Side-chain replacements in a nanobody against elongation factor 1-beta

The starting design was a 122-residue nanobody (VHH) modelled against the β-sheet of elongation factor 1-beta from Methanococcales. All structures and outcomes described here were computed rather than measured, and real binding may differ.

Target sequence: MATVIAKIKAMPTSPEINKETLKESLKELVEKFGAKCRGVIDEPLAFGLYSVFIMVEMEEQEGGMDPIEEAMNALDDVESAEVVELSLV

Starting nanobody: EVQLVESGGGVVQPGRSLRLSCAASGFTISDYSMHWVRQAPGKGLEWIGNIFTDGFTYYNPSLKSLVTISRDDSTNTLYLQMNSLRAEDTAIYYCARNTWDRRTGRATLDSWGKGTLVTVSS

In silico complex, binder last:
């Protein structure tokens, strides 16, 4: 089975949400799925808004990143989460 | 037409460093994840690492301390810096462009160069 690394962009529901807390929540979620977090960064947008990018390494599998993406979208503090780049490794 | 052309290979002595180039045409290199992959004589393909569209790099853990991937967007060129070369680094080195399909969640290296041969020999 091929290993992939996915770059997932997560947006908080509010600029008031602590960015470091959100980053830790995303990392913990990734690890609960049995994947590895290879990096997490935040980028400012405008008016205090930011986005978080998390790099997730896992084995390629049927359904791909859908389960982990859905779980991220279900987090209270996450407005949206989507895979923006997927690469074989 | 998408093309990737590697260069910079040749015969080098063990312990030396070498930088390979991959000139891209037909697309903007910073719009795709770009990869280096190598194939030693009689062996399968070995993934070396990639650089994502935002410049973040990720490497094969067994090679992480020996290689660095970079790109120059102004010349549309990908680079592989290799240090402390050993005989086992003898291989054909390829650059490749990653694409992925949102519908299926699958990724593939859809365009490859012809490769450049690196021979590490004393």
């Amino acid at each position: 089975m091929a290993t992939v690394i996915a770059k997932i962009k997560a947006m908080p529901t509010s600029p008031e949400i602590n960015k470091e807390t959100l980053k830790e929540s995303l990392k913990e979620l990734v690890e609960k799925f049995g994947a590895k977090c290879r990096g997490v960064i935040d980028e400012p947008l405008a008016f205090g808004l930011y986005s978080v990018f998390i790099m997730v390494e896992m084995e390629e599998q049927e359904g791909g990143m859908d389960p982990i993406e859905e779980a991220m979208n279900a987090l209270d503090d996450v407005e949206s989460a989507e895979v923006v780049e997927l690469s074989l490794v | 037409e998408v093309q990737l052309v590697e260069s910079g290979g040749g015969v080098v002595q063990p312990g030396r460093s070498l930088r390979l180039s991959c000139a891209a045409s037909g697309f903007t290199i910073s719009d795709y994840s770009m990869h280096w992959v190598r194939q030693a004589p009689g062996k399968g393909l070995e993934w070396i690492g990639n650089i994502f569209t935002d410049g973040f790099t990720y490497y094969n853990p067994s090679l992480k301390s020996l290689v660095t991937i970079s790109r120059d967007d102004s010349t549309n060129t990908l680079y592989l810096q290799m240090n402390s070369l050993r005989a086992e680094d003898t291989a054909i080195y390829y650059c490749a462009r990653n694409t992925w399909d949102r519908r299926t969640g699958r990724a593939t290296l859809d365009s490859w160069g012809k490769g450049t041969l690196v021979t590490v020999s004393s």

Residues are numbered sequentially along each chain, not by an antibody scheme. The interface centred on the target's last strand, V83 to L88. From the nanobody's CDR3, W100 lay along this strand, N98 and R102 hydrogen-bonded to its backbone, and A107 rested against it. In CDR1, S33 and H35 hydrogen-bonded to target S87. CDR2 reached across to the neighbouring strands with F52, D54, F56 and Y58, while framework residue W47 covered the target's terminal V89.

1. The replacement W100Y, in CDR3, was predicted to be strongly deleterious. Tryptophan had packed against target V83, V84, E85 and L86, and with tyrosine the nanobody could not be placed reliably. The smaller ring probably covered too little of the strand.

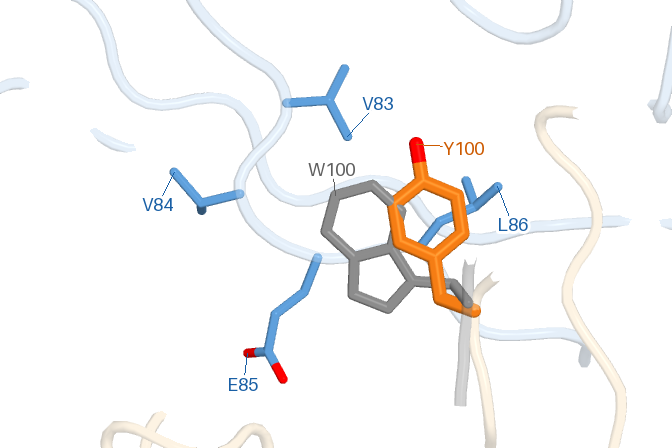
W100Y beside target V83 to L86, with the old side chain in gray, the new one in orange and target residues in blue. Throughout, dashed lines are the polar contacts of just the one model drawn; some don't hold up in repeat predictions, and the text doesn't count them.

2. S33V+W100K, in CDR1 and CDR3, was far inferior to the starting design by the score. It removed both the hydroxyl near target S87 and the large ring on the strand, and no dependable pose emerged. Flexible, charged lysine seems a poor substitute for tryptophan, although neither replacement was tested alone.

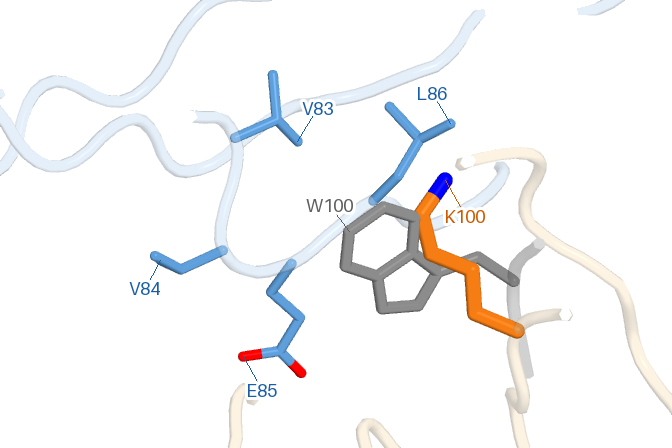
W100K superimposed on the earlier pose, with target V83 to L86.

3. Y58Q, in CDR2, was predicted to be neutral and was not kept. Tyrosine had touched target I5 and R38 and hydrogen-bonded to R38 and E57; glutamine retained only the I5 contact. New packing of nanobody F56 on target I41, and of nanobody A107 on target L88, may have offset the loss.

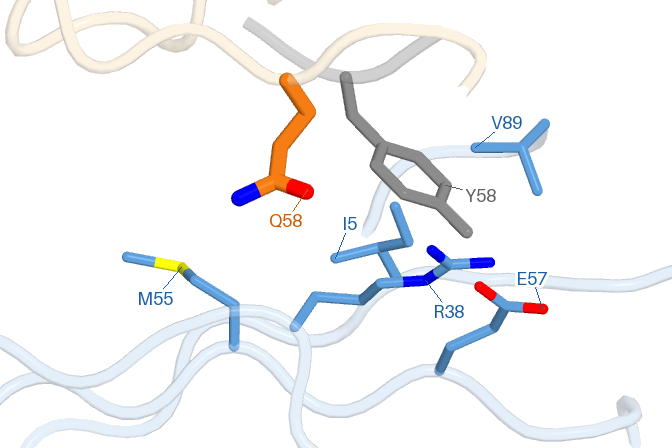
Y58Q with target I5, R38, M55, E57 and V89.

4. With S33I+D54G, the modelled interface improved. In CDR1, isoleucine packed against target E85 and S87 where serine had made hydrogen bonds. In CDR2, glycine gave up the salt bridge to target K7. Nearby, nanobody N50 gained a hydrogen bond to S87, and F52 and F56 gained packing on target K7 and I41 respectively, while nanobody Y58 lost its hydrogen bonds and N98 its packing on S87. The new contacts may have outweighed those lost, but neither replacement can be credited alone. Both were carried forward in the best design so far.

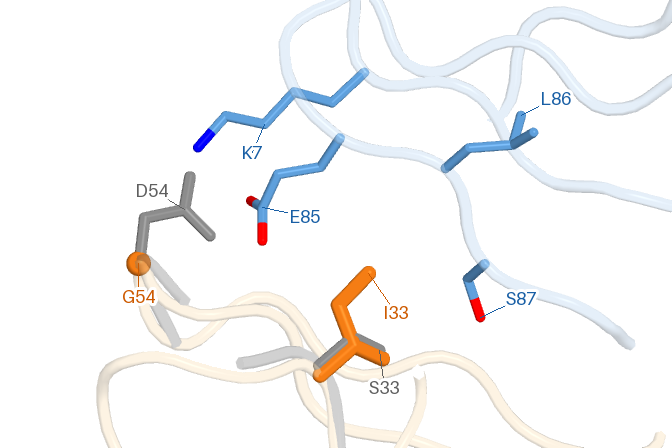
S33I+D54G with target K7, E85, L86 and S87.

5. W100F, made on this new background, was predicted to destabilize the complex greatly. Phenylalanine still reached target V83 through L86, but nanobody A107 lost contact with target S87 and L88. The larger indole of tryptophan may therefore help to seat the rest of CDR3.

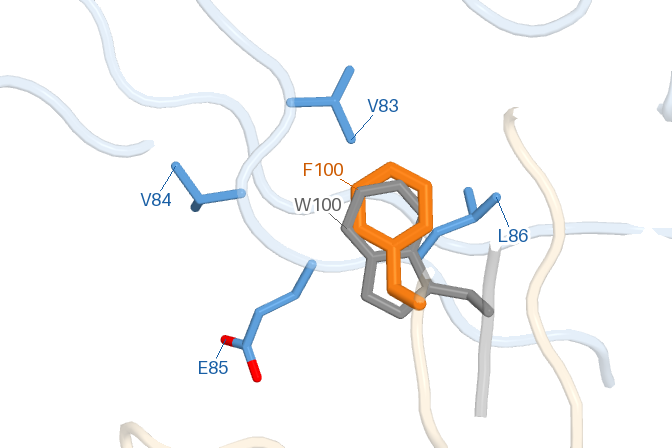
W100F with target V83 to L86.

6. When W100Y was tried on the same background, its predicted effect was strongly negative. Like phenylalanine, tyrosine lay against target V83 through L86, and the same A107 contacts disappeared. Touching the same residues was apparently not enough to replace tryptophan.

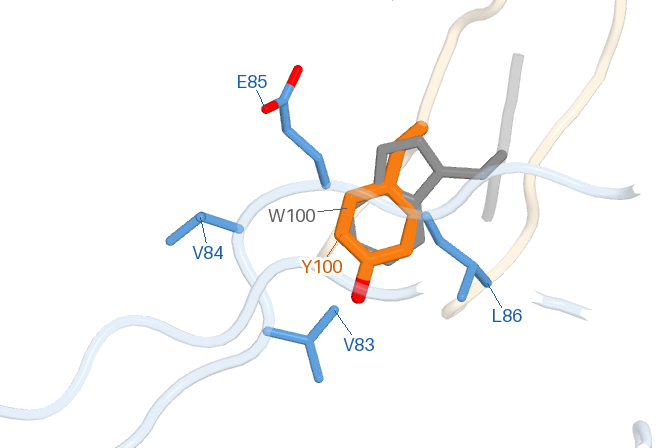
W100Y with target V83 to L86.

7. The CDR2 pair N50T+T53Q was far inferior by the score to the best design so far. N50 had hydrogen-bonded to target S87, and T53 had both bonded to and packed against target E85. The variant had no reliable placement. Either change in side-chain length could have spoiled the geometry of these bonds.

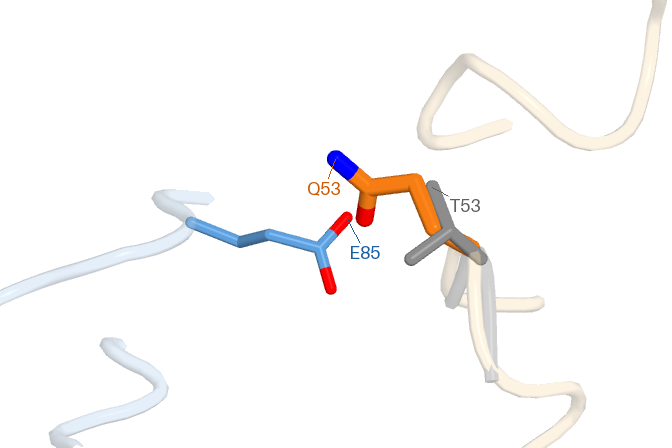
T53Q superimposed on the earlier pose, with target E85.

8. F52Y+W100Y was predicted to be highly deleterious. F52, in CDR2, had sat among target I5, K7, M55, E85 and S87, where an added hydroxyl might be hard to accommodate. The variant's pose was uncertain, however, and W100Y had been very damaging alone, so the trial said little about tyrosine at position 52.

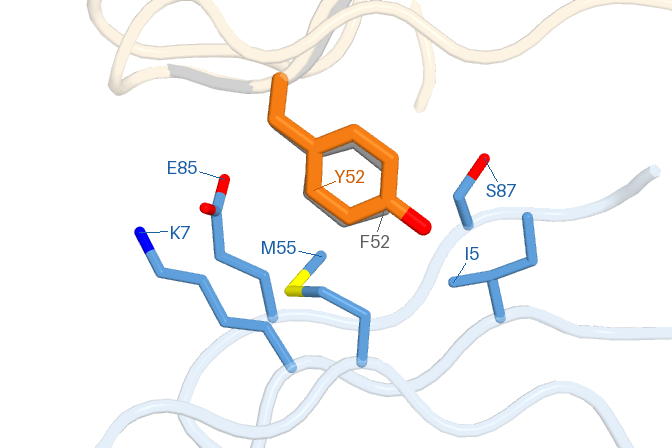
F52Y superimposed on the earlier pose, with target I5, K7, M55, E85 and S87.

9. With N98F, in CDR3, the modelled interface deteriorated sharply. Asparagine had hydrogen-bonded to the backbone of target L86 and L88. A bulky phenyl ring cannot make such bonds, which may be why no convincing complex was found.

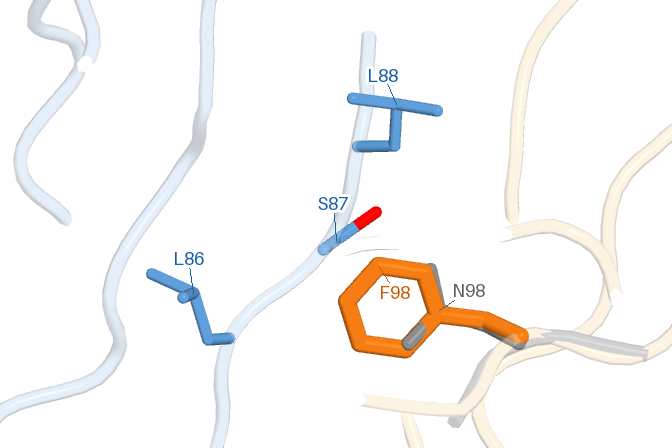
N98F superimposed on the earlier pose, with target L86, S87 and L88.

10. H35R+W100I had a large negative predicted effect. It removed the CDR1 histidine bonded to target S87 along with the tryptophan on the strand, leaving the pose unresolved. Arginine may be too long and isoleucine too small, but their contributions could not be separated.

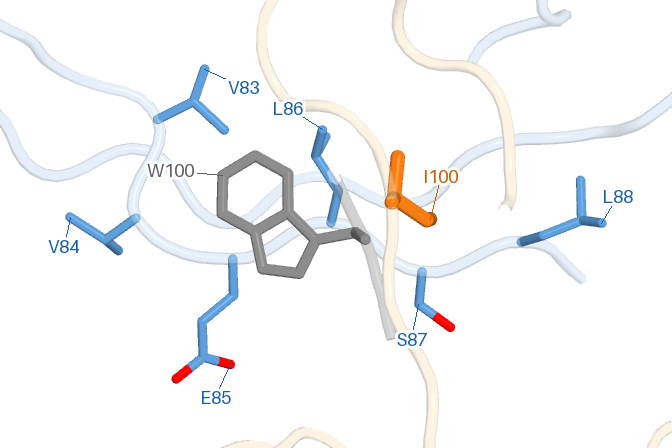
W100I with target V83 to L88.

11. N98Q+G105D, both in CDR3, was predicted to destabilize the complex severely. N98 had bonded to the target backbone, whereas G105 had only grazed target E60 and L86. No trustworthy pose remained. Glutamine's extra methylene may have misplaced the amide, or aspartate may have been repelled by E60.

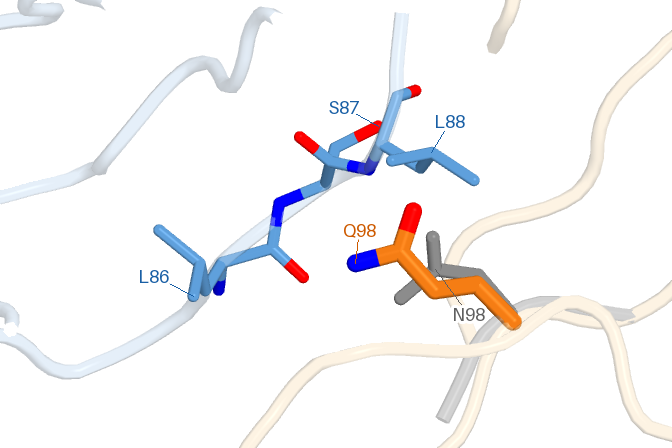
N98Q superimposed on the earlier pose, with target L86, S87 and L88.

12. F52P, in CDR2, was inferior by the score. Phenylalanine had spanned target I5, K7, M55, E85 and S87, but proline merely brushed E85. Nanobody H35 also lost its hydrogen bond to S87, although N98 regained packing there. The aromatic ring appeared to supply a reach across the sheet that proline lacked.

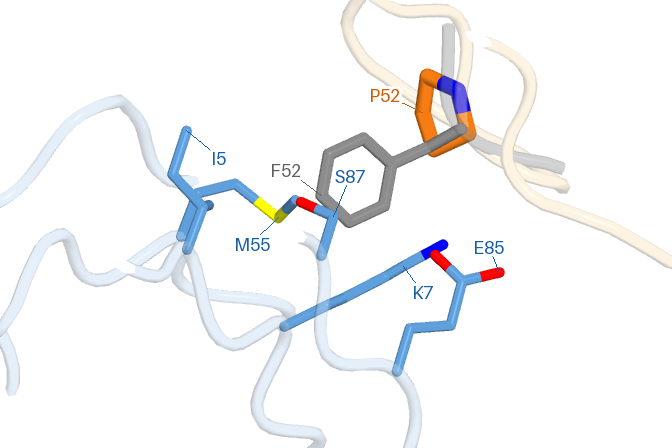
F52P with target I5, K7, M55, E85 and S87.

13. The predicted effect of N98M was strongly negative. Methionine is more flexible than phenylalanine, yet it too left the nanobody without a settled position. This suggested that the bonds to the backbone of target L86 and L88 could not be traded for hydrophobic bulk.

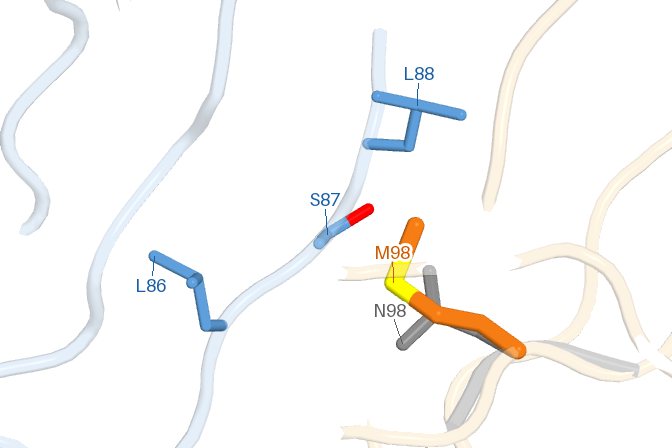
N98M superimposed on the earlier pose, with target L86, S87 and L88.

14. N98S was predicted to be severely deleterious, and the complex could not be modelled with confidence. Serine can form hydrogen bonds but is probably too short to bridge target L86 and L88. Taken together, the replacements at position 98 implied a need for both the length and the amide of asparagine.

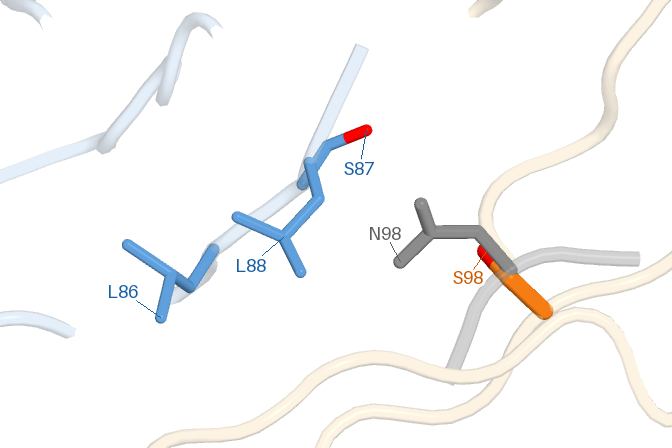
N98S with target L86, S87 and L88.

15. With H35T+W100V, the modelled interface deteriorated greatly. Both side chains became smaller and β-branched, and no credible pose resulted. Threonine may have fallen short of target S87, while valine could hardly cover V83 through L86; either loss might have been responsible.

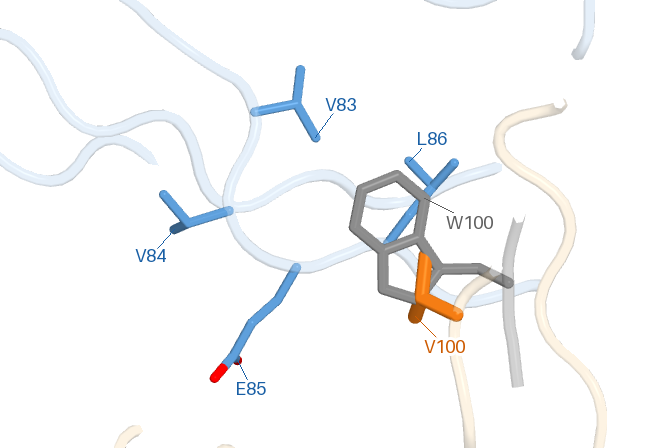
W100V with target V83 to L86.

16. F56Y, in CDR2, was predicted to stabilize the complex. Phenylalanine had rested on target I41, whereas tyrosine packed against target M55 and hydrogen-bonded to the backbone of target R38. The hydroxyl probably added a polar anchor while the ring kept a hydrophobic partner. F56Y joined S33I+D54G in the best design so far.

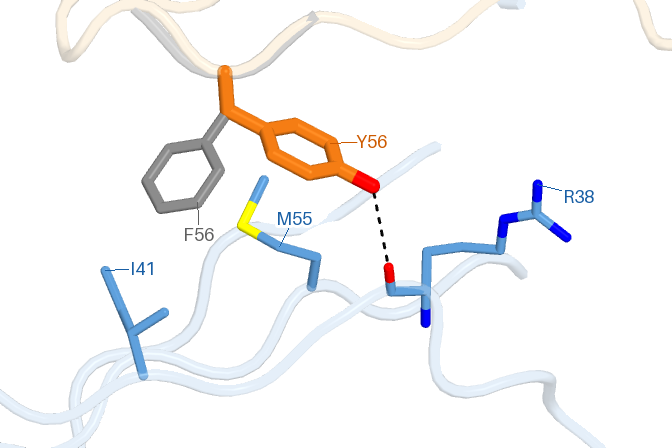
F56Y with target R38, I41 and M55.

17. I29F, in CDR1, was superior by the score to that design and was retained. Neither residue made steady contact with the target, although a salt bridge appeared between nanobody R102 and E69 on a target helix. An indirect effect on loop positioning is possible, but the contacts at position 29 did not explain the gain.

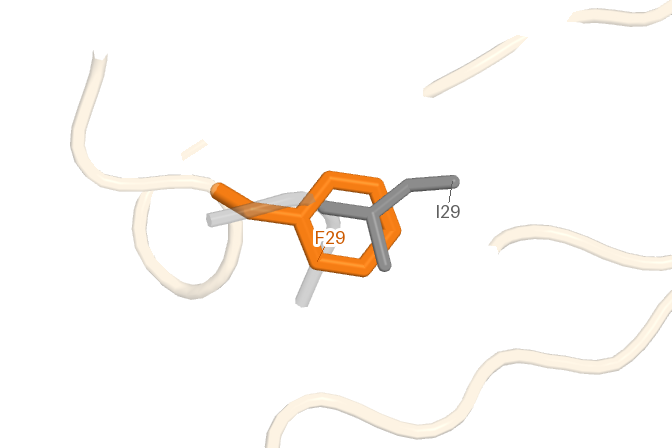
I29F, with no target residue near enough to be drawn.

The best design overall carried I29F+S33I+D54G+F56Y. It was far superior to the starting design by the score, and its interface was predicted with moderate confidence.

Final nanobody: EVQLVESGGGVVQPGRSLRLSCAASGFTFSDYIMHWVRQAPGKGLEWIGNIFTGGYTYYNPSLKSLVTISRDDSTNTLYLQMNSLRAEDTAIYYCARNTWDRRTGRATLDSWGKGTLVTVSS

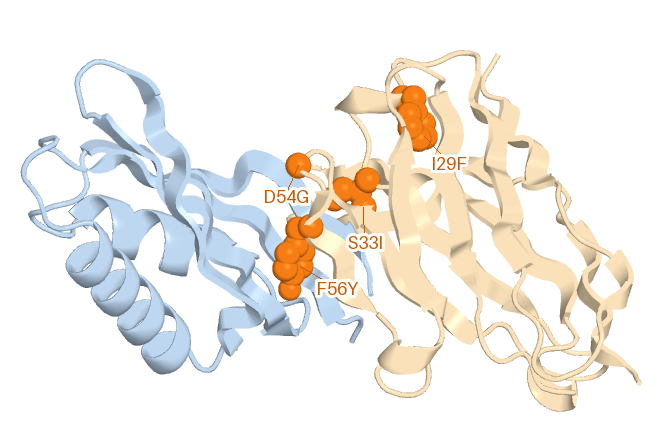
The final complex, with the target in pale blue, the nanobody in pale orange and side chains that differ from the start as orange spheres.

Against this target, the predictions favor a binder that both covers the strand from V83 to L88 and hydrogen-bonds to its backbone. In the nanobody, that means tryptophan at position 100 and asparagine at 98. Around them, H35 and N50 offer hydrogen bonds to target S87, and T53 to target E85, although these positions were changed only in pairs. Across the sheet, the predictions favor phenylalanine at 52, tyrosine at 56, and isoleucine at 33 together with glycine at 54. Position 58 tolerates glutamine, and phenylalanine is preferred at 29, outside the interface. Nanobody R102 and R106 form modelled salt bridges with target E69 and E60 respectively, but neither was tested. The changes to avoid are a smaller residue at 100, even an aromatic one; a nonpolar or shorter side chain at 98; and proline in place of the aromatic ring at 52.